# Mutating a minibinder against a Pseudomonas DUF7693 protein

The target was a DUF7693 domain-containing protein from an unclassified Pseudomonas.

Target sequence: MTTIGSQAVSDASLSARDVYQLFKNVALGLIEVEPLTPQWSEVETGRVIVLLGDYRVTFCKDAGELDHCLSCESPDGQLADINDWPARGTDPLELLSVWERRQMLSALQAASKR

Starting binder sequence: KKKKKKGKKQTLKEIYKEMIEDYEELLKELKEAKKNADDGDEKELYEFAEIWTEEDIEMVIKLLKAA

A model of the two together, with the target as the first chain:
């Protein structure tokens, strides 16, 4: 049984640009954060998965701080991770301003349940 | 160099000024990163972020003047 309805539309990965745009929209309050388990506040250091709108994003925390993005999965199943971004593992978080990163952290913290 | 955690509410104008300052700092970093990038795809990403950040600055400047 072989693939039917194939299409080489694109490599099945998200671009860093798409993820960057997602992050900016979250920082600006245009896209909601939904917590998953374990919640953002329950992890001091390590990986935390959240929903940014319909996107499933894995962040790495270090001592309570937002350190970098490990991966992002679109609602269509496209995936981007640190190995897919341009040289040196550049993640889209590094393309945000300090203010924008702070807004994202605030939104992540506010979405955590008590 | 100053950096300070206020911990208190900011006025809308203060927020917009902070956004602009942070965007301008990011622009400096993006321009340097673009200059140092070896890879065309990497340069394109930094250039895209630069353009978008410039558009954000223009928007926030308008908001600041209207506030």
């Amino acid at each position: 049984m072989t693939t039917i309805g194939s299409q080489a539309v694109s490599d099945a990965s998200l671009s860093a640009r798409d993820v960057y745009q997602l992050f900016k929209n979250v920082a600006l309050g245009l896209i909601e954060v939904e917590p998953l388990t374990p919640q953002w506040s329950e992890v001091e250091t390590g990986r935390v998965i959240v929903l940014l709108g319909d996107y499933r994003v894995t962040f790495c925390k270090d001592a309570g701080e937002l350190d970098h993005c490990l991966s992002c999965e679109s609602p269509d199943g496209q995936l981007a991770d640190i190995n897919d971004w341009p040289a040196r593992g550049t993640d889209p978080l590094e393309l945000l301003s300090v203010w924008e990163r702070r807004q994202m952290l605030s939104a992540l913290q506010a979405a955590s349940k008590r | 160099k100053k950096k300070k955690k206020k911990g208190k509410k900011q006025t809308l104008k203060e927020i917009y000024k902070e956004m602009i300052e942070d965007y301008e700092e990011l622009l400096k970093e993006l321009k340097e990163a673009k200059k140092n990038a070896d890879d065309g795809d990497e340069k394109e990403l930094y250039e895209f972020a630069e353009i978008w950040t410039e558009e954000d600055i223009e928007m926030v400047i308008k908001l600041l003047k209207a506030a």

All structures and changes in binding were predicted by computation, and none was checked by experiment.

## Trial 1: E18K

The mutation E18K, in the binder's first helix, was predicted to weaken binding greatly. E18 had rested against target W99 and formed a salt bridge with target R102, whereas the lysine held no stable contact. Reversing the charge next to an arginine probably turned attraction into repulsion. The starting design remained the current lead.

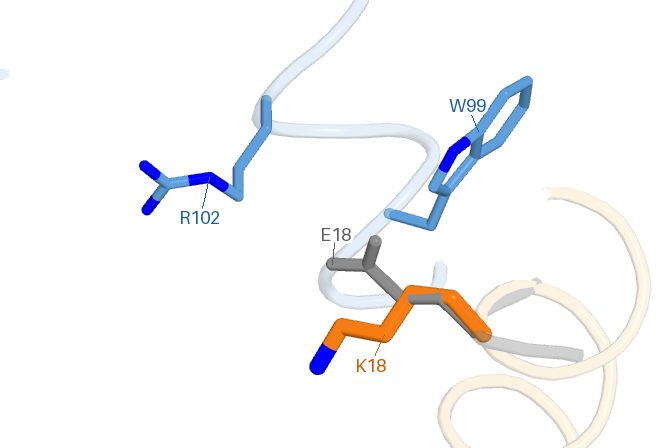
Binder E18K beside target W99 and R102, with the old side chain in gray, the new one in orange and target residues in blue. Dashes in these pictures mark polar contacts in a single prediction; only those that persist from model to model count as bonds in the text.

## Trial 2: E18P

With E18P, predicted affinity decreased sharply, and the mutation was dropped. Like lysine, proline lost the contacts with target W99 and R102. It may also have distorted helix 1, but the loss shared by both variants suggested that the glutamate's own interactions mattered.

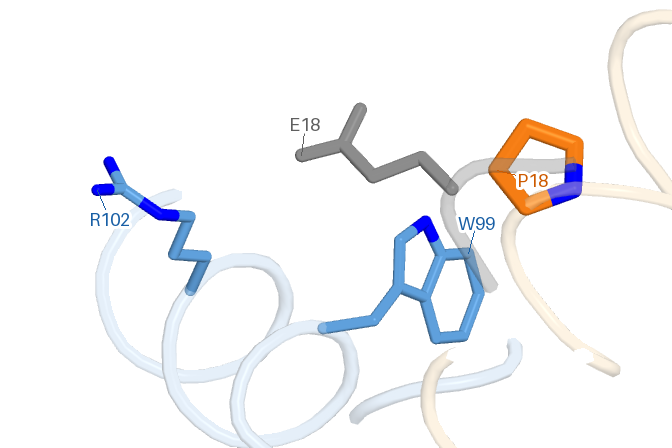
Binder E18P with target W99 and R102.

## Trial 3: E18M, Y23F, L26Y

The helix 1 mutations E18M, Y23F and L26Y were together strongly disfavored by the calculation. In the current lead, Y23 lay against target S97 and hydrogen-bonded to target E100, while L26 fitted along target L95, L96 and S97. The variant could not be placed reliably, so its contacts were unknown. Losing the charge of binder E18, losing the Y23 hydroxyl and enlarging L26 could each have contributed.

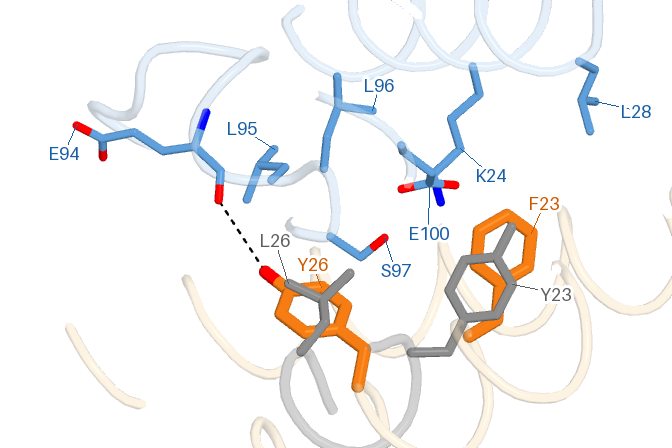
Binder L26Y and Y23F near target L95, L96, S97 and E100.

## Trial 4: E18L, L26D, D56N

A variant carrying E18L, L26D and D56N was predicted to bind far worse, and its position on the target was uncertain. It lacked the charges for the salt bridges from binder E18 to target R102 and from binder D56, in helix 2, to target K24. It also put a carboxylate where leucine had met target L95 and L96, probably a costly place for a charge.

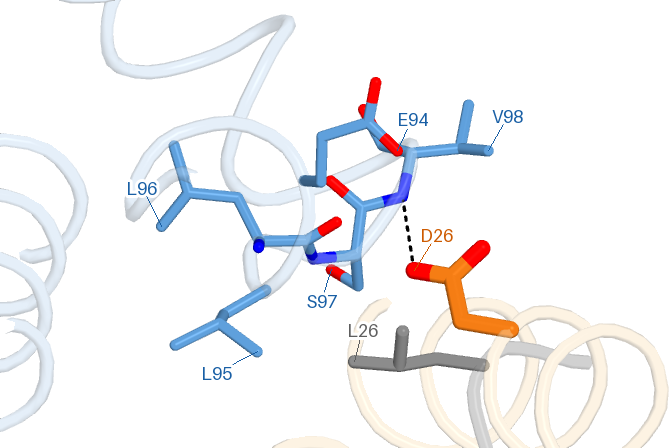
Binder L26D along the target stretch from E94 to V98.

## Trial 5: I15L, L45F, A49F

The modelled interface deteriorated severely with I15L, L45F and A49F. Binder I15 had only grazed target W99. In helix 2, however, L45 had nestled among target A16, R17, P86 and L95, and A49 had sat against target Y20 and L95. No dependable binding mode emerged for the variant. The phenyl rings may have been too bulky for this face of the helix, although no mutation was isolated here.

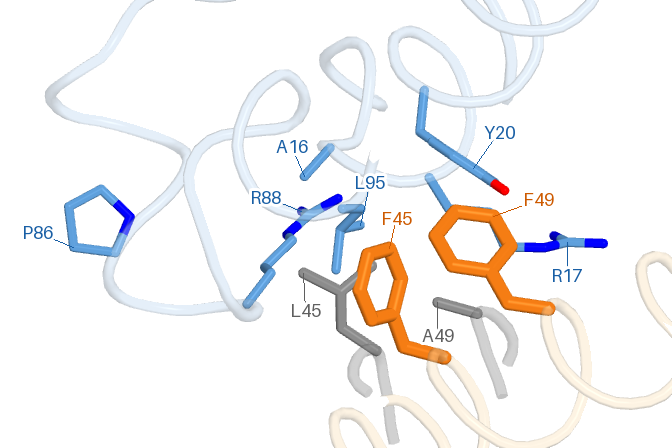
Binder L45F and A49F among target A16, R17, Y20, P86 and L95.

## Trial 6: Y23P, F48W, W52Y

Combining Y23P, F48W and W52Y caused a large decrease in predicted affinity. In the current lead, F48 leaned on target R17 and Y20, and W52 covered target Y20, Q21 and K24. The variant's placement was too uncertain to show how the new rings fitted. Proline at binder position 23 removed the group that bonded to target E100 and may also have disrupted helix 1.

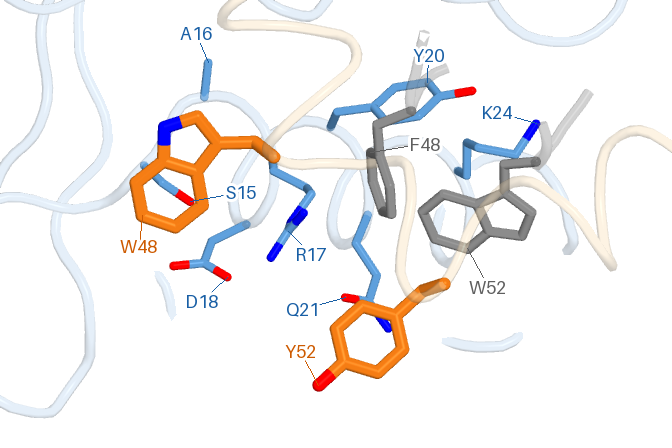
Binder W52Y and F48W, overlaid on the earlier design's pose, near target R17, Y20, Q21 and K24.

## Trial 7: Y23H, F48M, W52H

The calculation strongly disfavored Y23H, F48M and W52H, and gave no trustworthy arrangement of the complex. Histidine is shorter than tyrosine and might not have reached target E100, while methionine lacked the flat ring that binder F48 had offered to target R17 and Y20. These possible costs could not be separated from any effect of W52H.

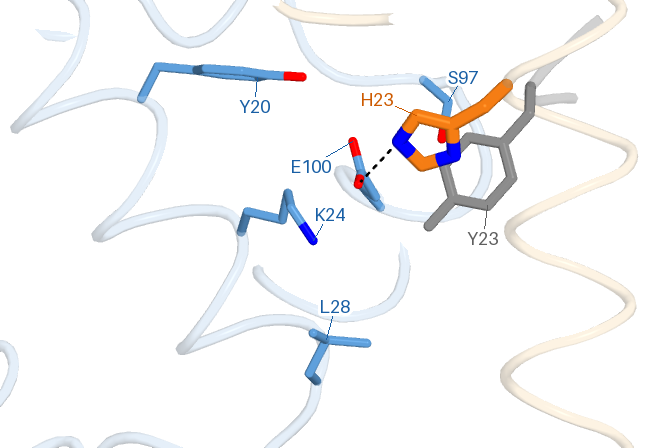
Binder Y23H with target K24, L28, S97 and E100.

## Trial 8: E42F, Y46E, D56Y

E42F, Y46E and D56Y, all in helix 2, were predicted to weaken binding severely. Binder E42 had only brushed the target loop around A87, Y46 had touched target L95, and D56 had paired with target K24. The new contacts could not be established. Plausible costs included a charge beside the target leucine and the loss of the salt bridge. The starting design was still the current lead.

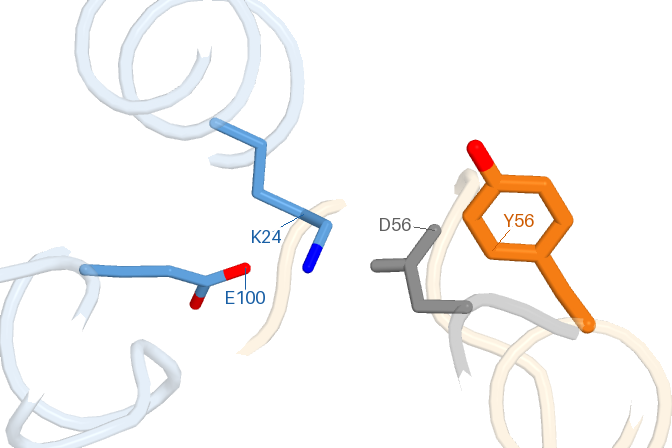
Binder D56Y, superimposed on the earlier design's pose, with target K24 and E100.

## Trial 9: W52E

Predicted affinity increased with W52E. The tryptophan had spanned target Y20, Q21 and K24, whereas the glutamate touched only Y20, so the contacts alone did not explain the gain. A negative charge may have suited the neighborhood of target K24, though no new salt bridge appeared. This variant became the current lead.

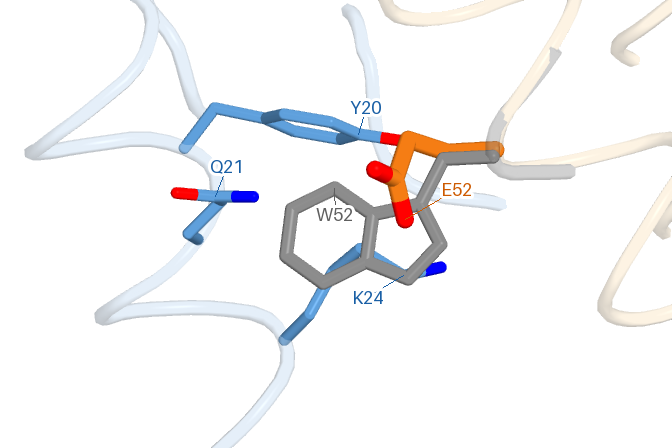
Binder W52E facing target Y20, Q21 and K24.

## Trial 10: L30K, D41E, E52H

Adding L30K, D41E and E52H gave a design predicted to bind far worse than the current lead. Binder L30 had scarcely reached target L95; K30 lay against it and hydrogen-bonded to the backbone of target G89 and E94. Binder E41 made fuller contact with target P86, and H52 still touched target Y20. Elsewhere, binder Y46 gained contact with target G89, while L45 lost target L95.

The added contacts thus brought no net predicted benefit. Losing the charge at position 52 or the leucine-to-leucine contact may have outweighed them.

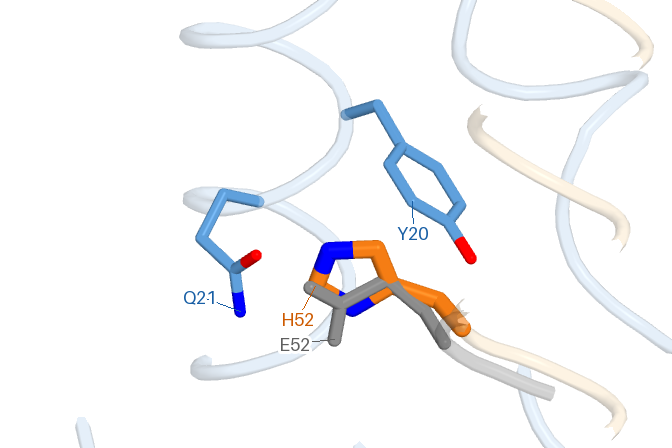
Binder E52H beside target Y20 and Q21.

## Trial 11: E42L, Y46D, A49E

With E42L, Y46D and A49E, the modelled interface deteriorated greatly. In the current lead, E42 touched target A87, and Y46 lay across target T90 and L95, hydrogen-bonding to the threonine. The variant had no reliable placement. Its acids at positions 46 and 49 would have faced target L95, where shedding their water would probably be costly, and glutamate may also have overfilled the alanine's space.

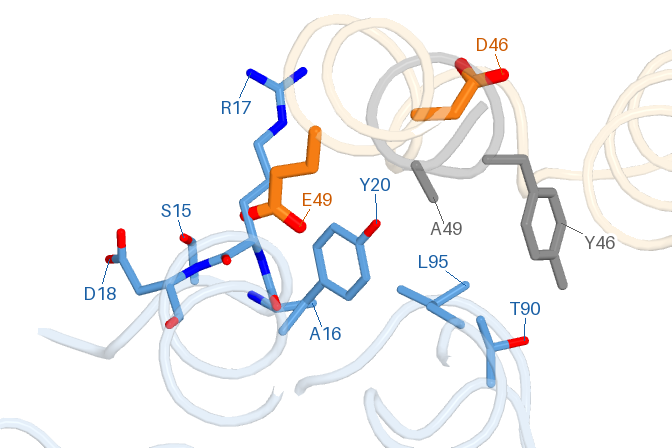
Binder A49E and Y46D, overlaid on the earlier design's pose, near target R17, Y20, T90 and L95.

## Trial 12: M19Q, D22E, E42Q

Predicted affinity fell steeply with M19Q, D22E and E42Q. Binder M19 had rested on target W99, while D22 had touched target V98 and W99 and hydrogen-bonded to the latter's backbone. The variant's binding geometry was unresolved. A polar amide may have been a poorer partner for the tryptophan than methionine, or the longer acid may have fitted badly; E42Q could also have played a part.

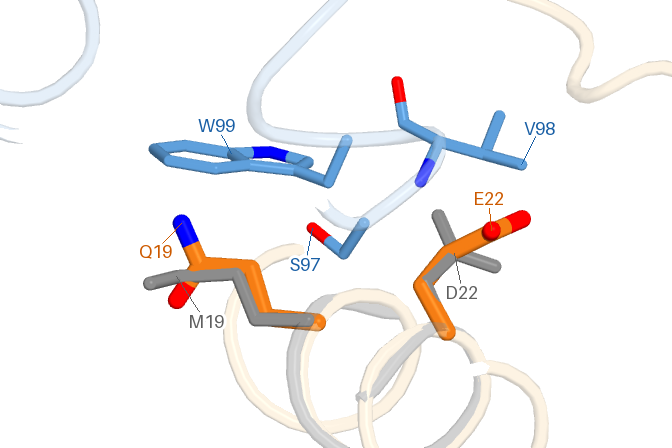
Binder D22E and M19Q, superimposed on the earlier design's pose, with target S97, V98 and W99.

## Trial 13: E18R, Y23N, L45V

The set E18R, Y23N and L45V was heavily disfavored by the calculation, which found no convincing way to seat it. Each mutation carried a plausible cost. Arginine put a positive charge near target R102, asparagine was probably too short to reach target E100, and valine offered less surface to the site that leucine had occupied among target A16, R17, P86, T90 and L95.

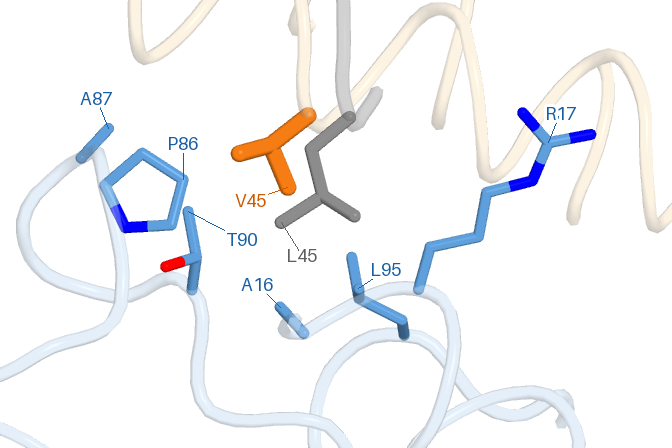
Binder L45V among target A16, R17, P86, T90 and L95.

## Trial 14: Y46T

Y46T left predicted affinity essentially unchanged, and the current lead kept its tyrosine. The threonine only skimmed target T90, giving up the hydrogen bond to it and the contact with target L95. Those interactions apparently contributed little on balance. This suggested that the losses in trials 8 and 11 came from the added charge or the accompanying mutations, more than from removing the ring.

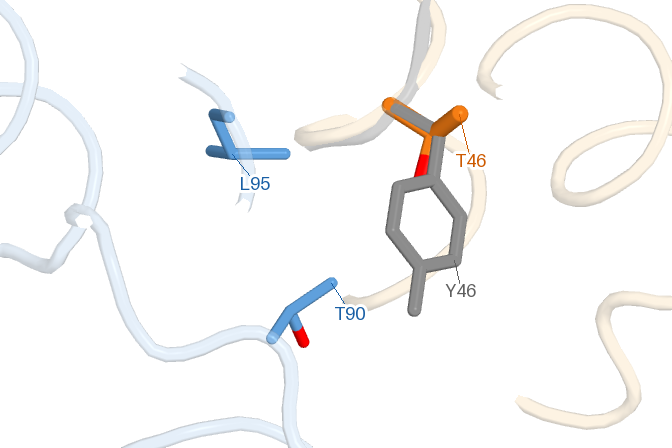
Binder Y46T with target T90 and L95.

## Trial 15: Y23F

On its own, Y23F was predicted to weaken binding. The ring stayed against target S97 and E100, but the hydrogen bond to E100 disappeared with the hydroxyl. New hydrogen bonds from binder D22 to target S97 and from binder E52 to target Q21 did not compensate, nor did a contact between binder Y46 and target G89. The hydroxyl therefore seemed valuable, and Y23 was retained.

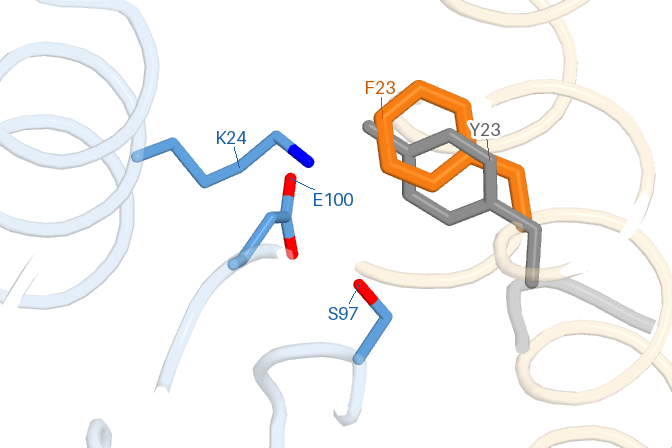
Binder Y23F near target K24, S97 and E100.

## Trial 16: L45F

The single mutant L45F was predicted to bind worse and was set aside. Phenylalanine touched the same target residues as leucine (A16, R17, P86, T90 and L95), but binder A49 lost contact with target Y20. The larger ring may have propped helix 2 away from the target, loosening the fit a turn further along.

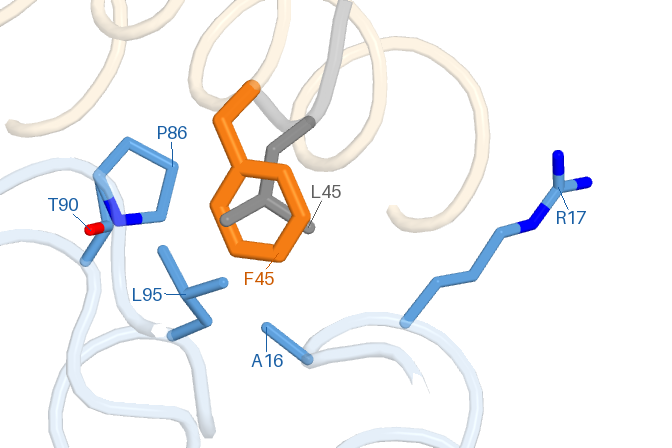
Binder L45F with target A16, R17, P86, T90 and L95.

## Trial 17: L30W

L30W produced a large decrease in predicted affinity. The leucine had made only glancing contact with target L95, and the variant could not be positioned with confidence, so contacts offered little explanation. The bulky indole may have crowded the interface edge or disturbed the packing between the binder's helices.

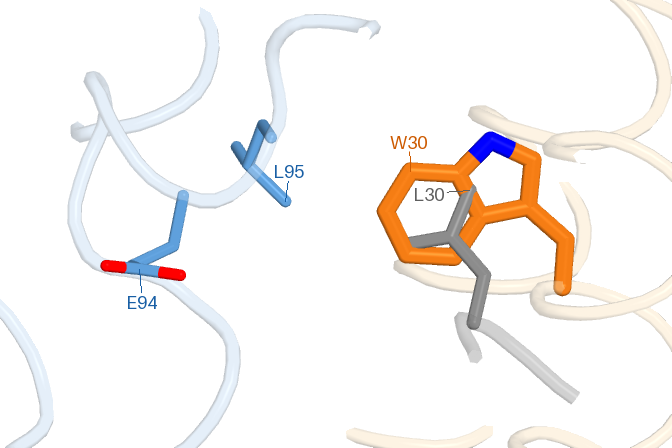
Binder L30W beside target E94 and L95.

## Trial 18: D22A, E44D, F48Y

D22A, E44D and F48Y were together favored by the calculation. Binder A22 kept contact with target W99 but gave up the backbone hydrogen bond and the contact with target V98. Binder D44, like the glutamate before it, hardly reached target R17. Binder Y48 preserved the ring's contacts with target R17 and Y20 and added a hydrogen bond to target Q21, to which binder E52 now also bonded.

The bonds to Q21 may have helped, as may alanine's preference for helices, but no mutation could be credited alone. All three were carried forward.

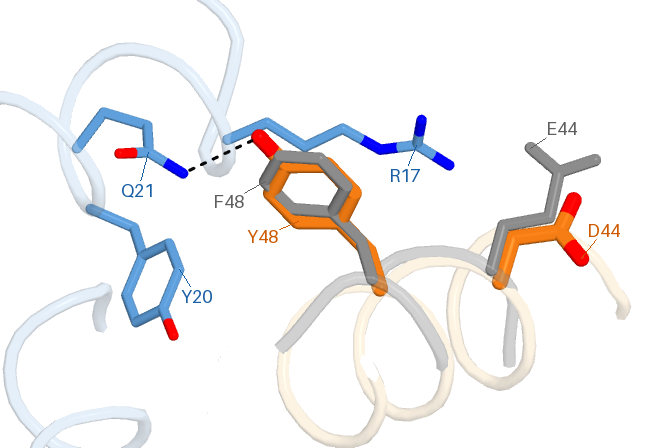
Binder F48Y and E44D facing target R17, Y20 and Q21.

## The final design

The best design overall came from trial 18 and carried D22A, E44D, F48Y and W52E. It was predicted to bind better than the starting design, and its interface was modelled with confidence.

Final binder sequence: KKKKKKGKKQTLKEIYKEMIEAYEELLKELKEAKKNADDGDEKDLYEYAEIETEEDIEMVIKLLKAA

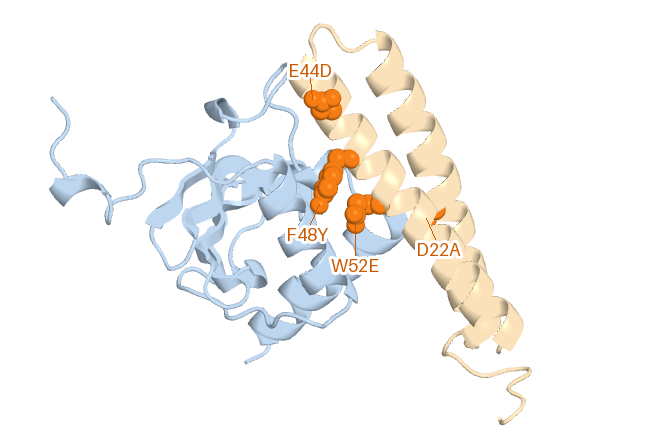
The whole final complex, with the target in pale blue, the binder in pale orange and side chains that differ from the start as orange spheres.

## What the predictions favored against this target

On binder helix 1, the predictions favored glutamate at position 18, paired with target R102, and tyrosine at 23, hydrogen-bonded to target E100. Single mutations supported both. Binder M19 and A22 supplied nonpolar surface for target W99, and binder L26 did so for target L95 and L96, although these positions were changed only in combinations.

On helix 2, leucine was preferred to phenylalanine at position 45, and the best design kept a small alanine at 49 against target Y20 and L95. Glutamate was favored over tryptophan at 52, and in the final model it joined binder Y48 in hydrogen-bonding to target Q21. Binder D56 retained its salt bridge with target K24 despite lying near target E100, but was never tested alone. Position 46 tolerated threonine in place of tyrosine.

The predictions argued against lysine or proline at binder position 18, removal of the hydroxyl at 23, and bulky aromatics at 30 or 45. More tentatively, since the evidence came from combined mutations, they disfavored acids at 26, 46 and 49, facing target L95. Overall, they favored modestly sized nonpolar side chains around that leucine, flanked by well-matched charges and hydrogen bonds.